Designing a minibinder against an MmcQ/YjbR family protein

The target was an MmcQ/YjbR family DNA-binding protein from Actinomycetes.

Target sequence: MTTESEWRAAAESLPEVTERPAWGMTCYRVRDKIFTSMDPDEPETVGVAVDKGERAALLAGEPEKYFVKEGHDDNYHWMRVRLTEVGAEELREVLEDAWRLKAPKRVVRTWEEGREGAVGG

Starting binder sequence: YSDEERFEDVAEQAYLALPPGMDRLFFAWLAEARRNGLHPRYRGDPQEAEERLEEDFRAFARRHQ

Modelled complex:
């Protein structure tokens, strides 16, 4: 189970992330591209950017954690995550992948190079 | 980067966060905007373009209630 506060902290930990709402929804963006969002009236789920192939695997394998709003998410590289069903570490990994999909390639590369140095250390 | 491409990018950002139950109306508005060549209205700063798109859709929605 992951709290809204943990979701915010994970999103804000990534490079060049800003918060700017759309339609009253909380949205985190990298270079203005939304990679995750929350309806404040439904704080137990969040939307995330996701590769369509990876989404298909996640929906099939872990439907208790991941879903789509039919007729909306399925037209795009998007899905929903039930915060009540995922741990904070799992959510962080999902958000990193979402951010990677939306961030400029050079920003991703710089971030990953910093991680490789830390891993090697 | 054409006015059409910019419009589609702004529309996608708005759509991702669109409140539930508005999808059919939002696509109806998109079709009308494309037919009427409204793309130039969404030039400039991405935030301002998004805000204008939200205002335009709300006006469209009020007309179709």
């Amino acid at each position: 189970m992951t709290t809204e506060s943990e979701w915010r902290a994970a999103a804000e930990s990534l490079p060049e992330v800003t918060e700017r709402p759309a339609w009253g929804m909380t949205c985190y963006r990298v270079r203005d591209k939304i990679f995750t969002s929350m309806d404040p009236d439904e704080p137990e789920t969040v939307g995330v950017a996701v590769d369509k192939g990876e989404r298909a695997a996640l929906l099939a394998g872990e439907p208790e954690k991941y879903f789509v709003k039919e007729g909306h998410d399925d037209n795009y590289h998007w899905m929903r995550v039930r915060l009540t069903e995922v741990g904070a570490e799992e959510l962080r990994e999902v958000l990193e992948d979402a951010w990677r999909l939306k961030a400029p390639k050079r920003v991703v590369r710089t971030w990953e190079e910093g991680r490789e140095g830390a891993v090697g250390g | 980067y054409s006015d059409e491409e910019r419009f589609e990018d702004v529309a996608e950002q708005a759509y991702l966060a669109l409140p539930p139950g508005m999808d059919r109306l939002f696509f109806a508005w998109l079709a009308e905007a494309r037919r009427n060549g409204l793309h130039p209205r969404y030039r400039g700063d991405p935030q301002e373009a998004e805000e204008r798109l939200e205002e335009d859709f709300r006006a469209f929605a009020r007309r179709h209630q």

All structures and outcomes here came from computational prediction, and none was measured in an assay.

Step 1 made the binder substitutions L18->Y/E54->W, and predicted binding moved downward. Both positions still lay against target W23, and the Y18 backbone gained a hydrogen bond to target H72. However, E54's hydrogen bond to the W23 backbone was lost, as was binder F57's contact with W23. Disturbing the fit around this tryptophan may have cost more than the new polar contacts returned.

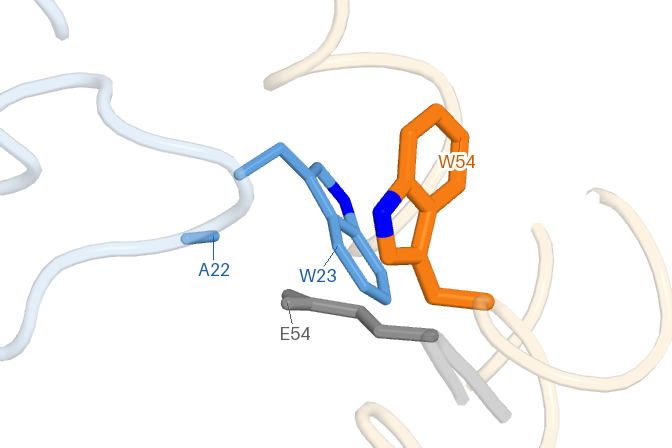
E54->W beside target A22 and W23, with the old side chain in gray, the new one in orange and target residues in blue. Dashes in these pictures mark polar contacts in a single prediction; the text follows the consensus of the predictions, so the two can differ.

Once L16->I/L53->E was made in step 2, the modelled interaction was severely undermined. L16 had rested on target Y76 and W78, while L53 had only grazed target W23. The variant could not be placed reliably, so any explanation is an inference: isoleucine branches near the backbone and may have fitted the aromatic surface poorly, or the charge at 53 may have unsettled the binder.

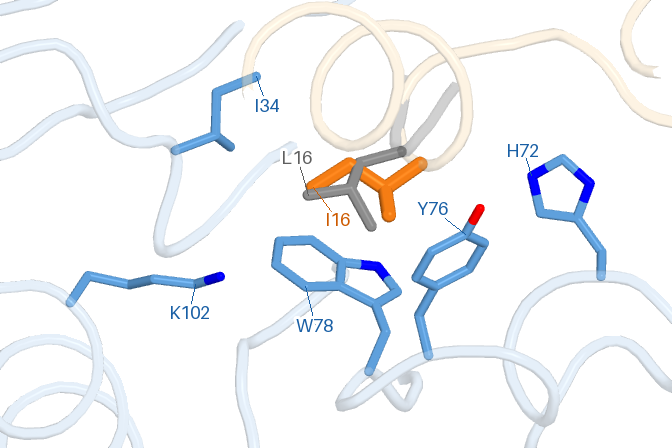
L16->I among target I34, H72, Y76, W78 and K102.

Incorporating Q13->E/Q47->P in step 3 left predicted affinity about the same, and the starting design was retained. Like the similarly shaped glutamine, E13 hydrogen-bonded to the backbone of target I34. It lost packing against that residue but formed a salt bridge with target K102. P47 kept the contact with target R20 and also reached D32, with no net benefit from these exchanges.

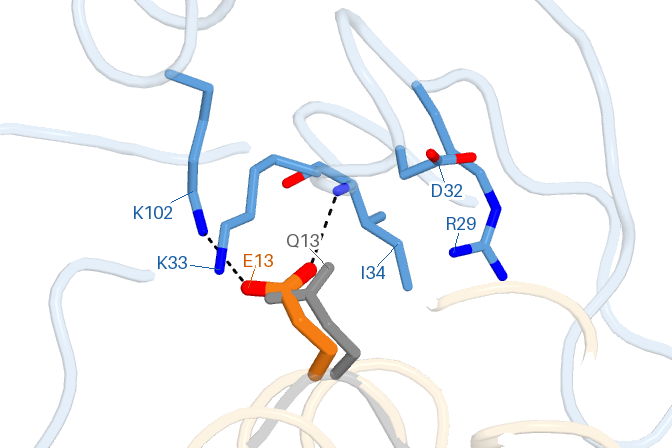
Q13->E near target K33, I34 and K102.

With L18->M/E50->Q in step 4, the binder was expected to hold the target much as before, and neither substitution was kept. Methionine, also hydrophobic, took over leucine's contact with target W23. E50's salt bridges to target R20 and R29 became hydrogen bonds from Q50, which also bonded to the target's P21 backbone. This suggested that a neutral hydrogen-bond acceptor could stand in for the charge.

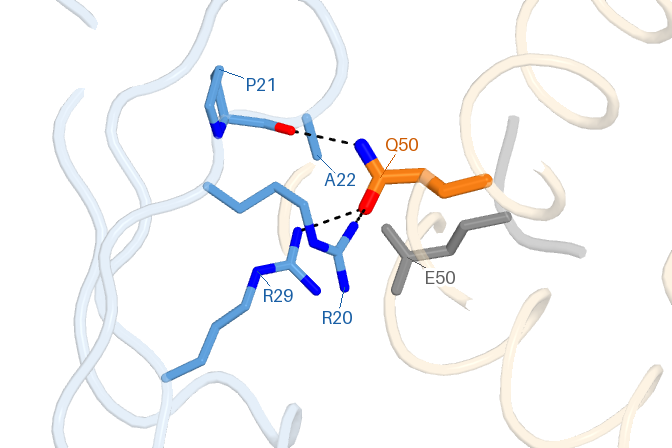
E50->Q with target R20, P21, A22 and R29.

Following E50->L/E54->D in step 5, the binder was predicted to bind far less tightly. No dependable arrangement of the complex emerged. Leucine could not reproduce E50's pairing with target R20 and R29, and aspartate, a carbon shorter than E54, may have fallen short of the backbone of target W23.

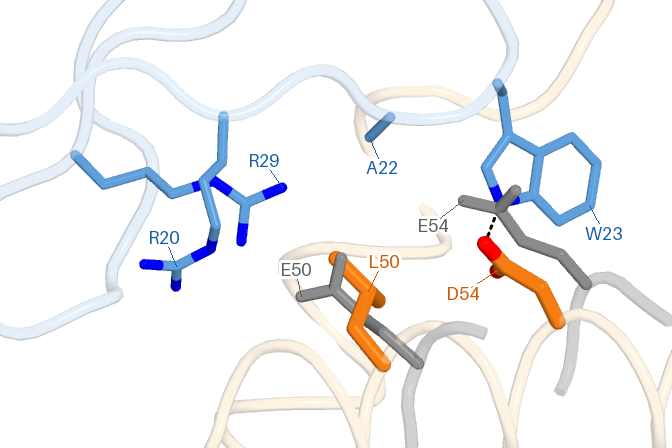
E50->L and E54->D near target R20, A22, W23 and R29.

The Y15->Q/D23->L variant of step 6 showed much weaker computed binding than the best design so far. Binder Y15 had nestled against target H72 and Y76 and hydrogen-bonded to the G71 backbone, whereas binder D23 had only skimmed G71 and H72. Losing the aromatic ring was a plausible cause, although the variant's placement was uncertain and the substitutions were not tested separately.

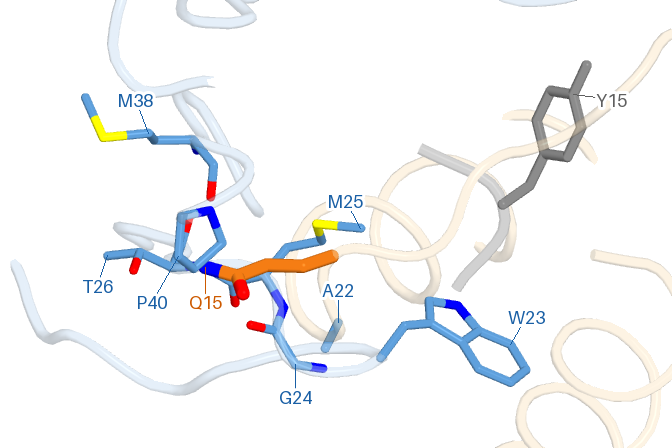
Y15->Q, overlaid on the earlier design's pose, with target residues including W23, M25 and M38.

Step 7 introduced P46->K/E50->K, and predicted binding went sharply downward. P46 had lain at the edge of target D32, and E50 had paired with target R20 and R29. The new contacts could not be read with confidence, but a lysine facing those arginines would probably have turned attraction into repulsion.

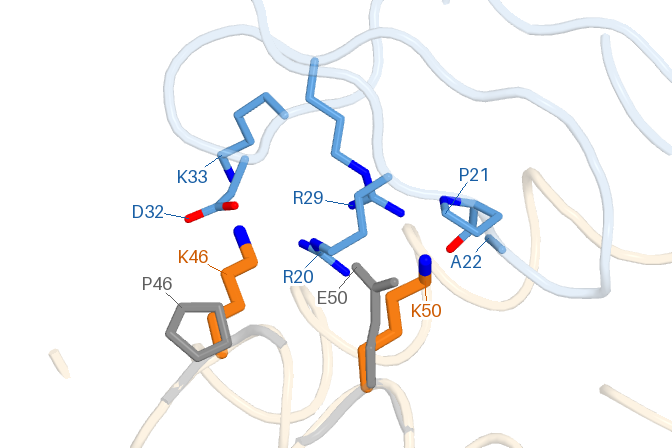
P46->K and E50->K, overlaid on the earlier design's pose, near target R20, R29 and D32.

Once E54->P/R58->M was made in step 8, the computed interaction was greatly weakened, leaving no trustworthy model of the complex. Both original side chains had pressed against target W23. Proline could not supply E54's hydrogen bond to that residue's backbone, and because it lacks an amide hydrogen, it may also have distorted the binder's fourth helix.

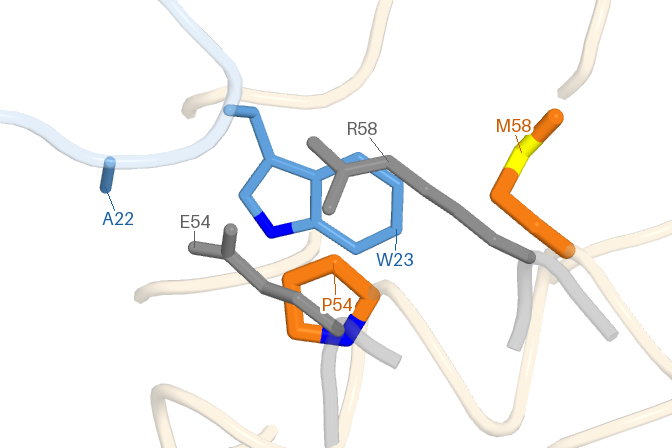
E54->P and R58->M beside target A22 and W23.

Incorporating D9->Q/Q13->Y in step 9 reduced predicted affinity steeply. D9 had scarcely reached target K33, but Q13 had fitted against K33 and I34 while bonding to the I34 backbone. A bulky, rigid tyrosine may have been unable to do the same, though the complex was too uncertain to confirm this.

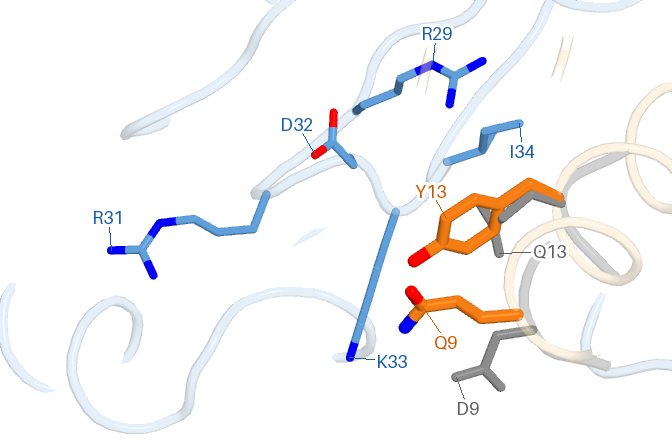
D9->Q and Q13->Y near target D32, K33 and I34.

With A14->L/P20->N in step 10, the binder was predicted to grip the target far more tightly, and this became the best design so far. L14 kept alanine's backbone hydrogen bond to target W23 while offering the ring a larger hydrophobic side chain. In the binder's loop, P20 had made no lasting contact, whereas N20 hydrogen-bonded to target K69. Binder Q13 also gained a bond to the backbone of target D32. Either substitution, or both, could have produced the gain.

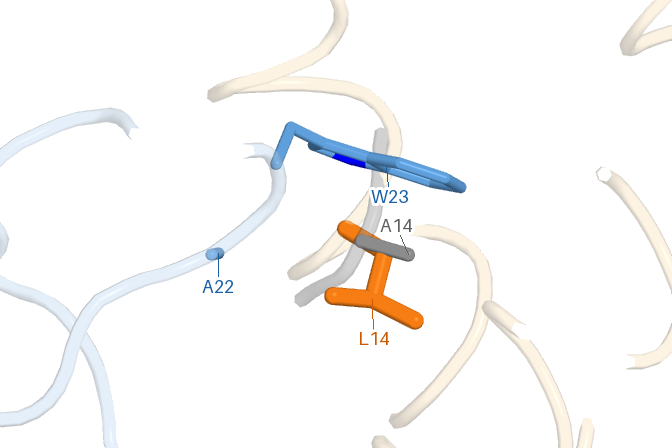
A14->L beside target A22 and W23.

Following L18->F/R58->V in step 11, this new design was expected to bind much less tightly. F18 still met target W23, but the short V58 hardly reached it. The binder shifted, and its P19 lost contact with W23 while its Y15 lost a backbone hydrogen bond to target H72. Reshaping the side chains around the tryptophan seemed to have displaced neighbouring contacts too.

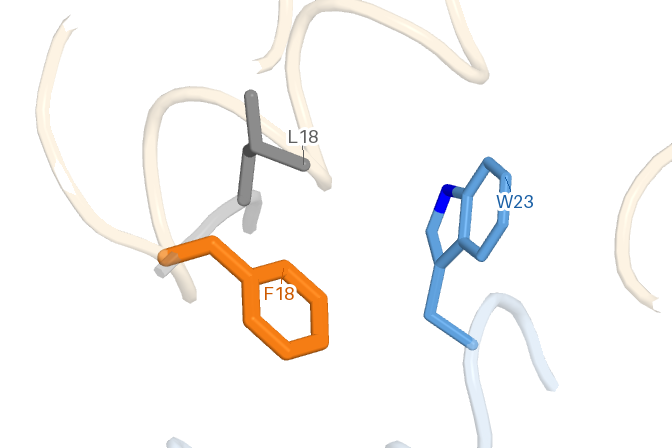
L18->F at target W23, with the old binder overlaid on the new pose.

The E12->I/E50->W variant of step 12 showed far weaker predicted binding than the best design so far, and its position on the target was unresolved. E12 had leaned on target Y76. As in steps 5 and 7, position 50 lost a side chain suited to target R20 and R29, which made it the likelier cause.

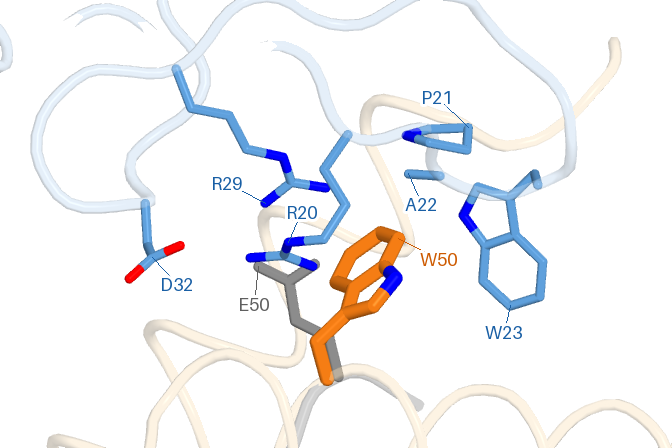
E50->W, overlaid on the earlier design's pose, near target R20, W23 and R29.

Step 13 tried D23->N/P46->Y, and predicted binding moved in no clear direction, so the step 10 design stayed. Binder N23 hydrogen-bonded to the backbone of target G71, Y46 took over proline's contact with target D32, and binder D9 formed a salt bridge with target K33. These gains may have been offset at binder Q13, which lost its bond to D32 and its packing on target I34.

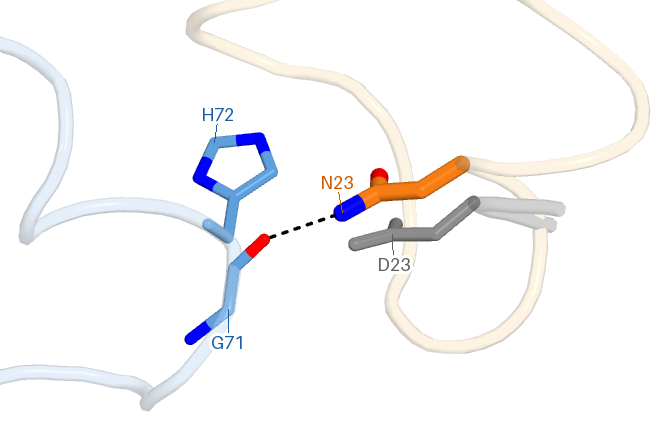
D23->N beside target G71 and H72.

Once A17->W/P46->Y was made in step 14, the modelled interaction was undermined. A17 had only brushed the target, while W17 reached target I34, S37 and W78, and binder P19 lost contact with target M25. Y46 again lay on target D32. Since it had been tolerated in step 13, crowding by the tryptophan was the more likely explanation.

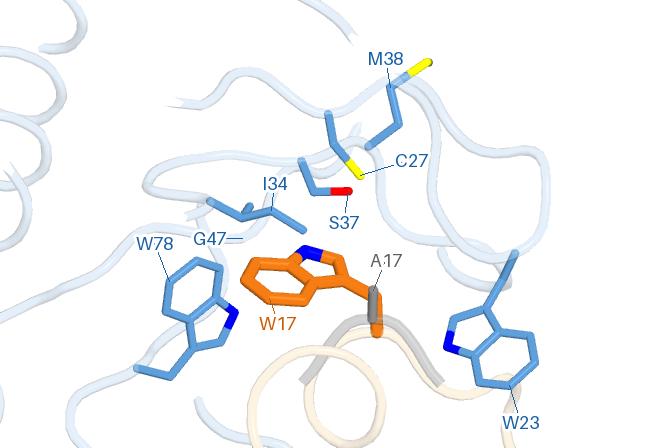
A17->W among target residues including W23, I34, S37 and W78.

Incorporating Q47->Y/E50->Y in step 15 greatly reduced computed affinity. Y47 gave up glutamine's contact with target R20, and Y50 found no stable partner to replace the salt bridges to R20 and R29. The binder moved, losing the hydrogen bond from its L14 backbone to target W23. New bonds to target D73 and K102 apparently did not compensate.

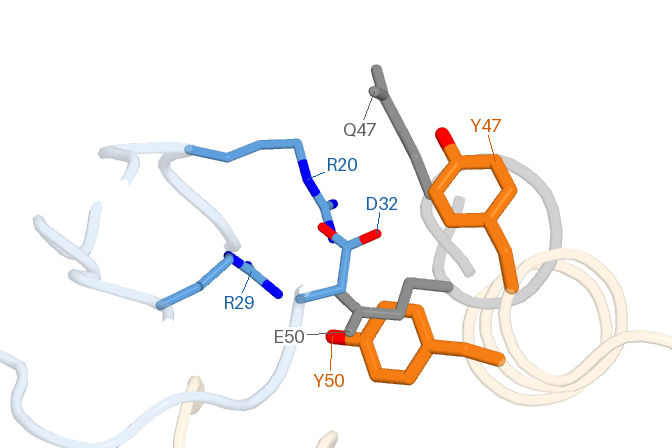
Q47->Y and E50->Y with target R20, R29 and D32.

With Q13->I/Q47->W in step 16, the binder was modelled as binding far more loosely. I13 still touched target I34, but its hydrocarbon side chain could not make glutamine's hydrogen bonds to the D32 and I34 backbone. W47 gained bonds to target R20 and D32, while binder P46 lost contact with D32. Together with steps 3 and 9, this suggested that position 13 needed a slender polar side chain.

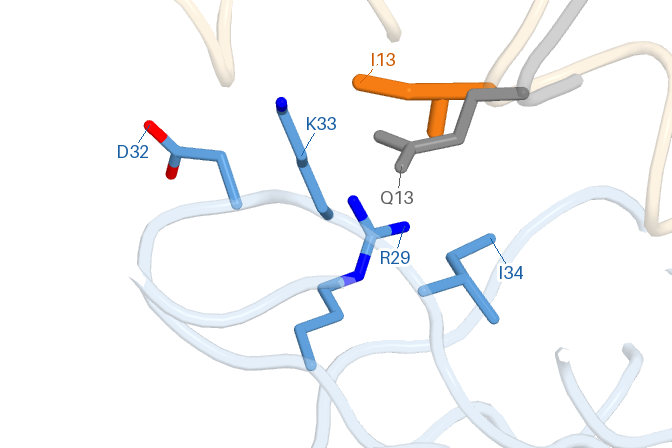
Q13->I near target R29, D32, K33 and I34.

Following P46->Y/Q47->D in step 17, the binder was predicted to bind more tightly, and both substitutions were carried forward. Y46 lay against target D32 and D47 against target R20, as their predecessors had. Binder D9 again paired with target K33, and binder Q13 lost its bond to D32. Because the earlier Y46 variants had brought no improvement, a negative charge near R20 may have helped, although D47 formed no salt bridge and the contacts did not settle the cause.

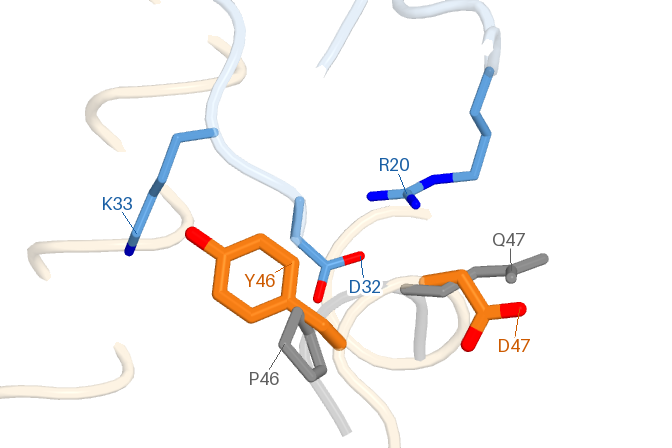
P46->Y and Q47->D with target R20, D32 and K33.

The L16->N/L18->F variant of step 18 showed much weaker expected binding than the best design so far. The polar N16 kept leucine's contact with target W78 but lost Y76. F18 touched target H72 as well as W23, and binder N20 lost its bond to target K69. Poorer hydrophobic cover at 16 and excess bulk at 18 could each have contributed.

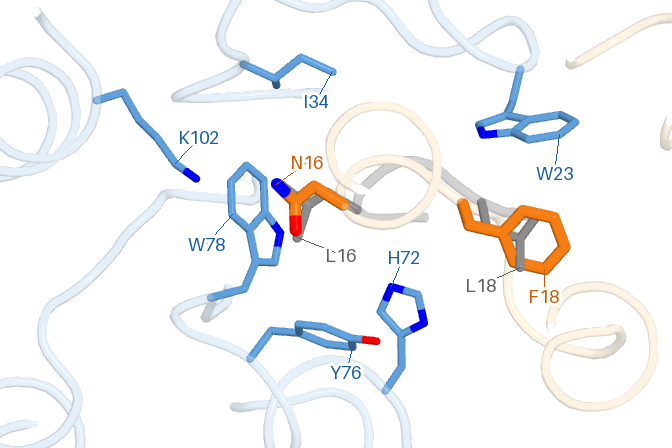
L16->N and L18->F near target W23, H72, Y76 and W78.

The best design overall came from step 17. It carried A14->L/P20->N/P46->Y/Q47->D, had a confidently modelled interface, and was predicted to bind far better than the starting design.

Final binder sequence: YSDEERFEDVAEQLYLALPNGMDRLFFAWLAEARRNGLHPRYRGDYDEAEERLEEDFRAFARRHQ

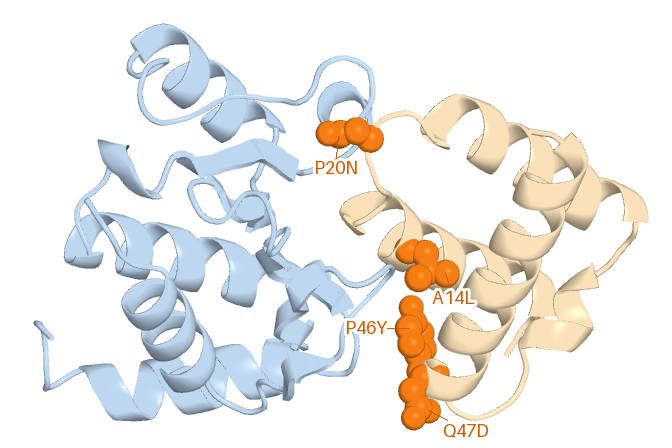
The final complex, with the target in pale blue, the binder in pale orange and side chains that differ from the start as orange spheres.

The predictions favored a binder that surrounded target W23, using L14, L18, P19, F26, F57 and R58, with E54 also bonding to its backbone. They favored an aromatic Y15 against target H72 and Y76, leucine at 16 against Y76 and W78, and a small residue at 17. The polar contacts were best served by glutamine or glutamate at 13 for the target's I34 backbone, and glutamate or glutamine at 50 for target R20 and R29. The gains came from L14 together with N20, which reached target K69, and from Y46 together with D47, beside target D32 and R20.

Because substitutions came in pairs, the preference at any single position remained an inference. With that caution, the predictions argued against giving the binder aromatic residues at 18, tryptophan at 17, isoleucine or asparagine at 16, glutamine at 15, tyrosine or isoleucine at 13, and hydrophobic, aromatic or positive residues at 50. They also favored leaving binder E54 and R58 in place against target W23.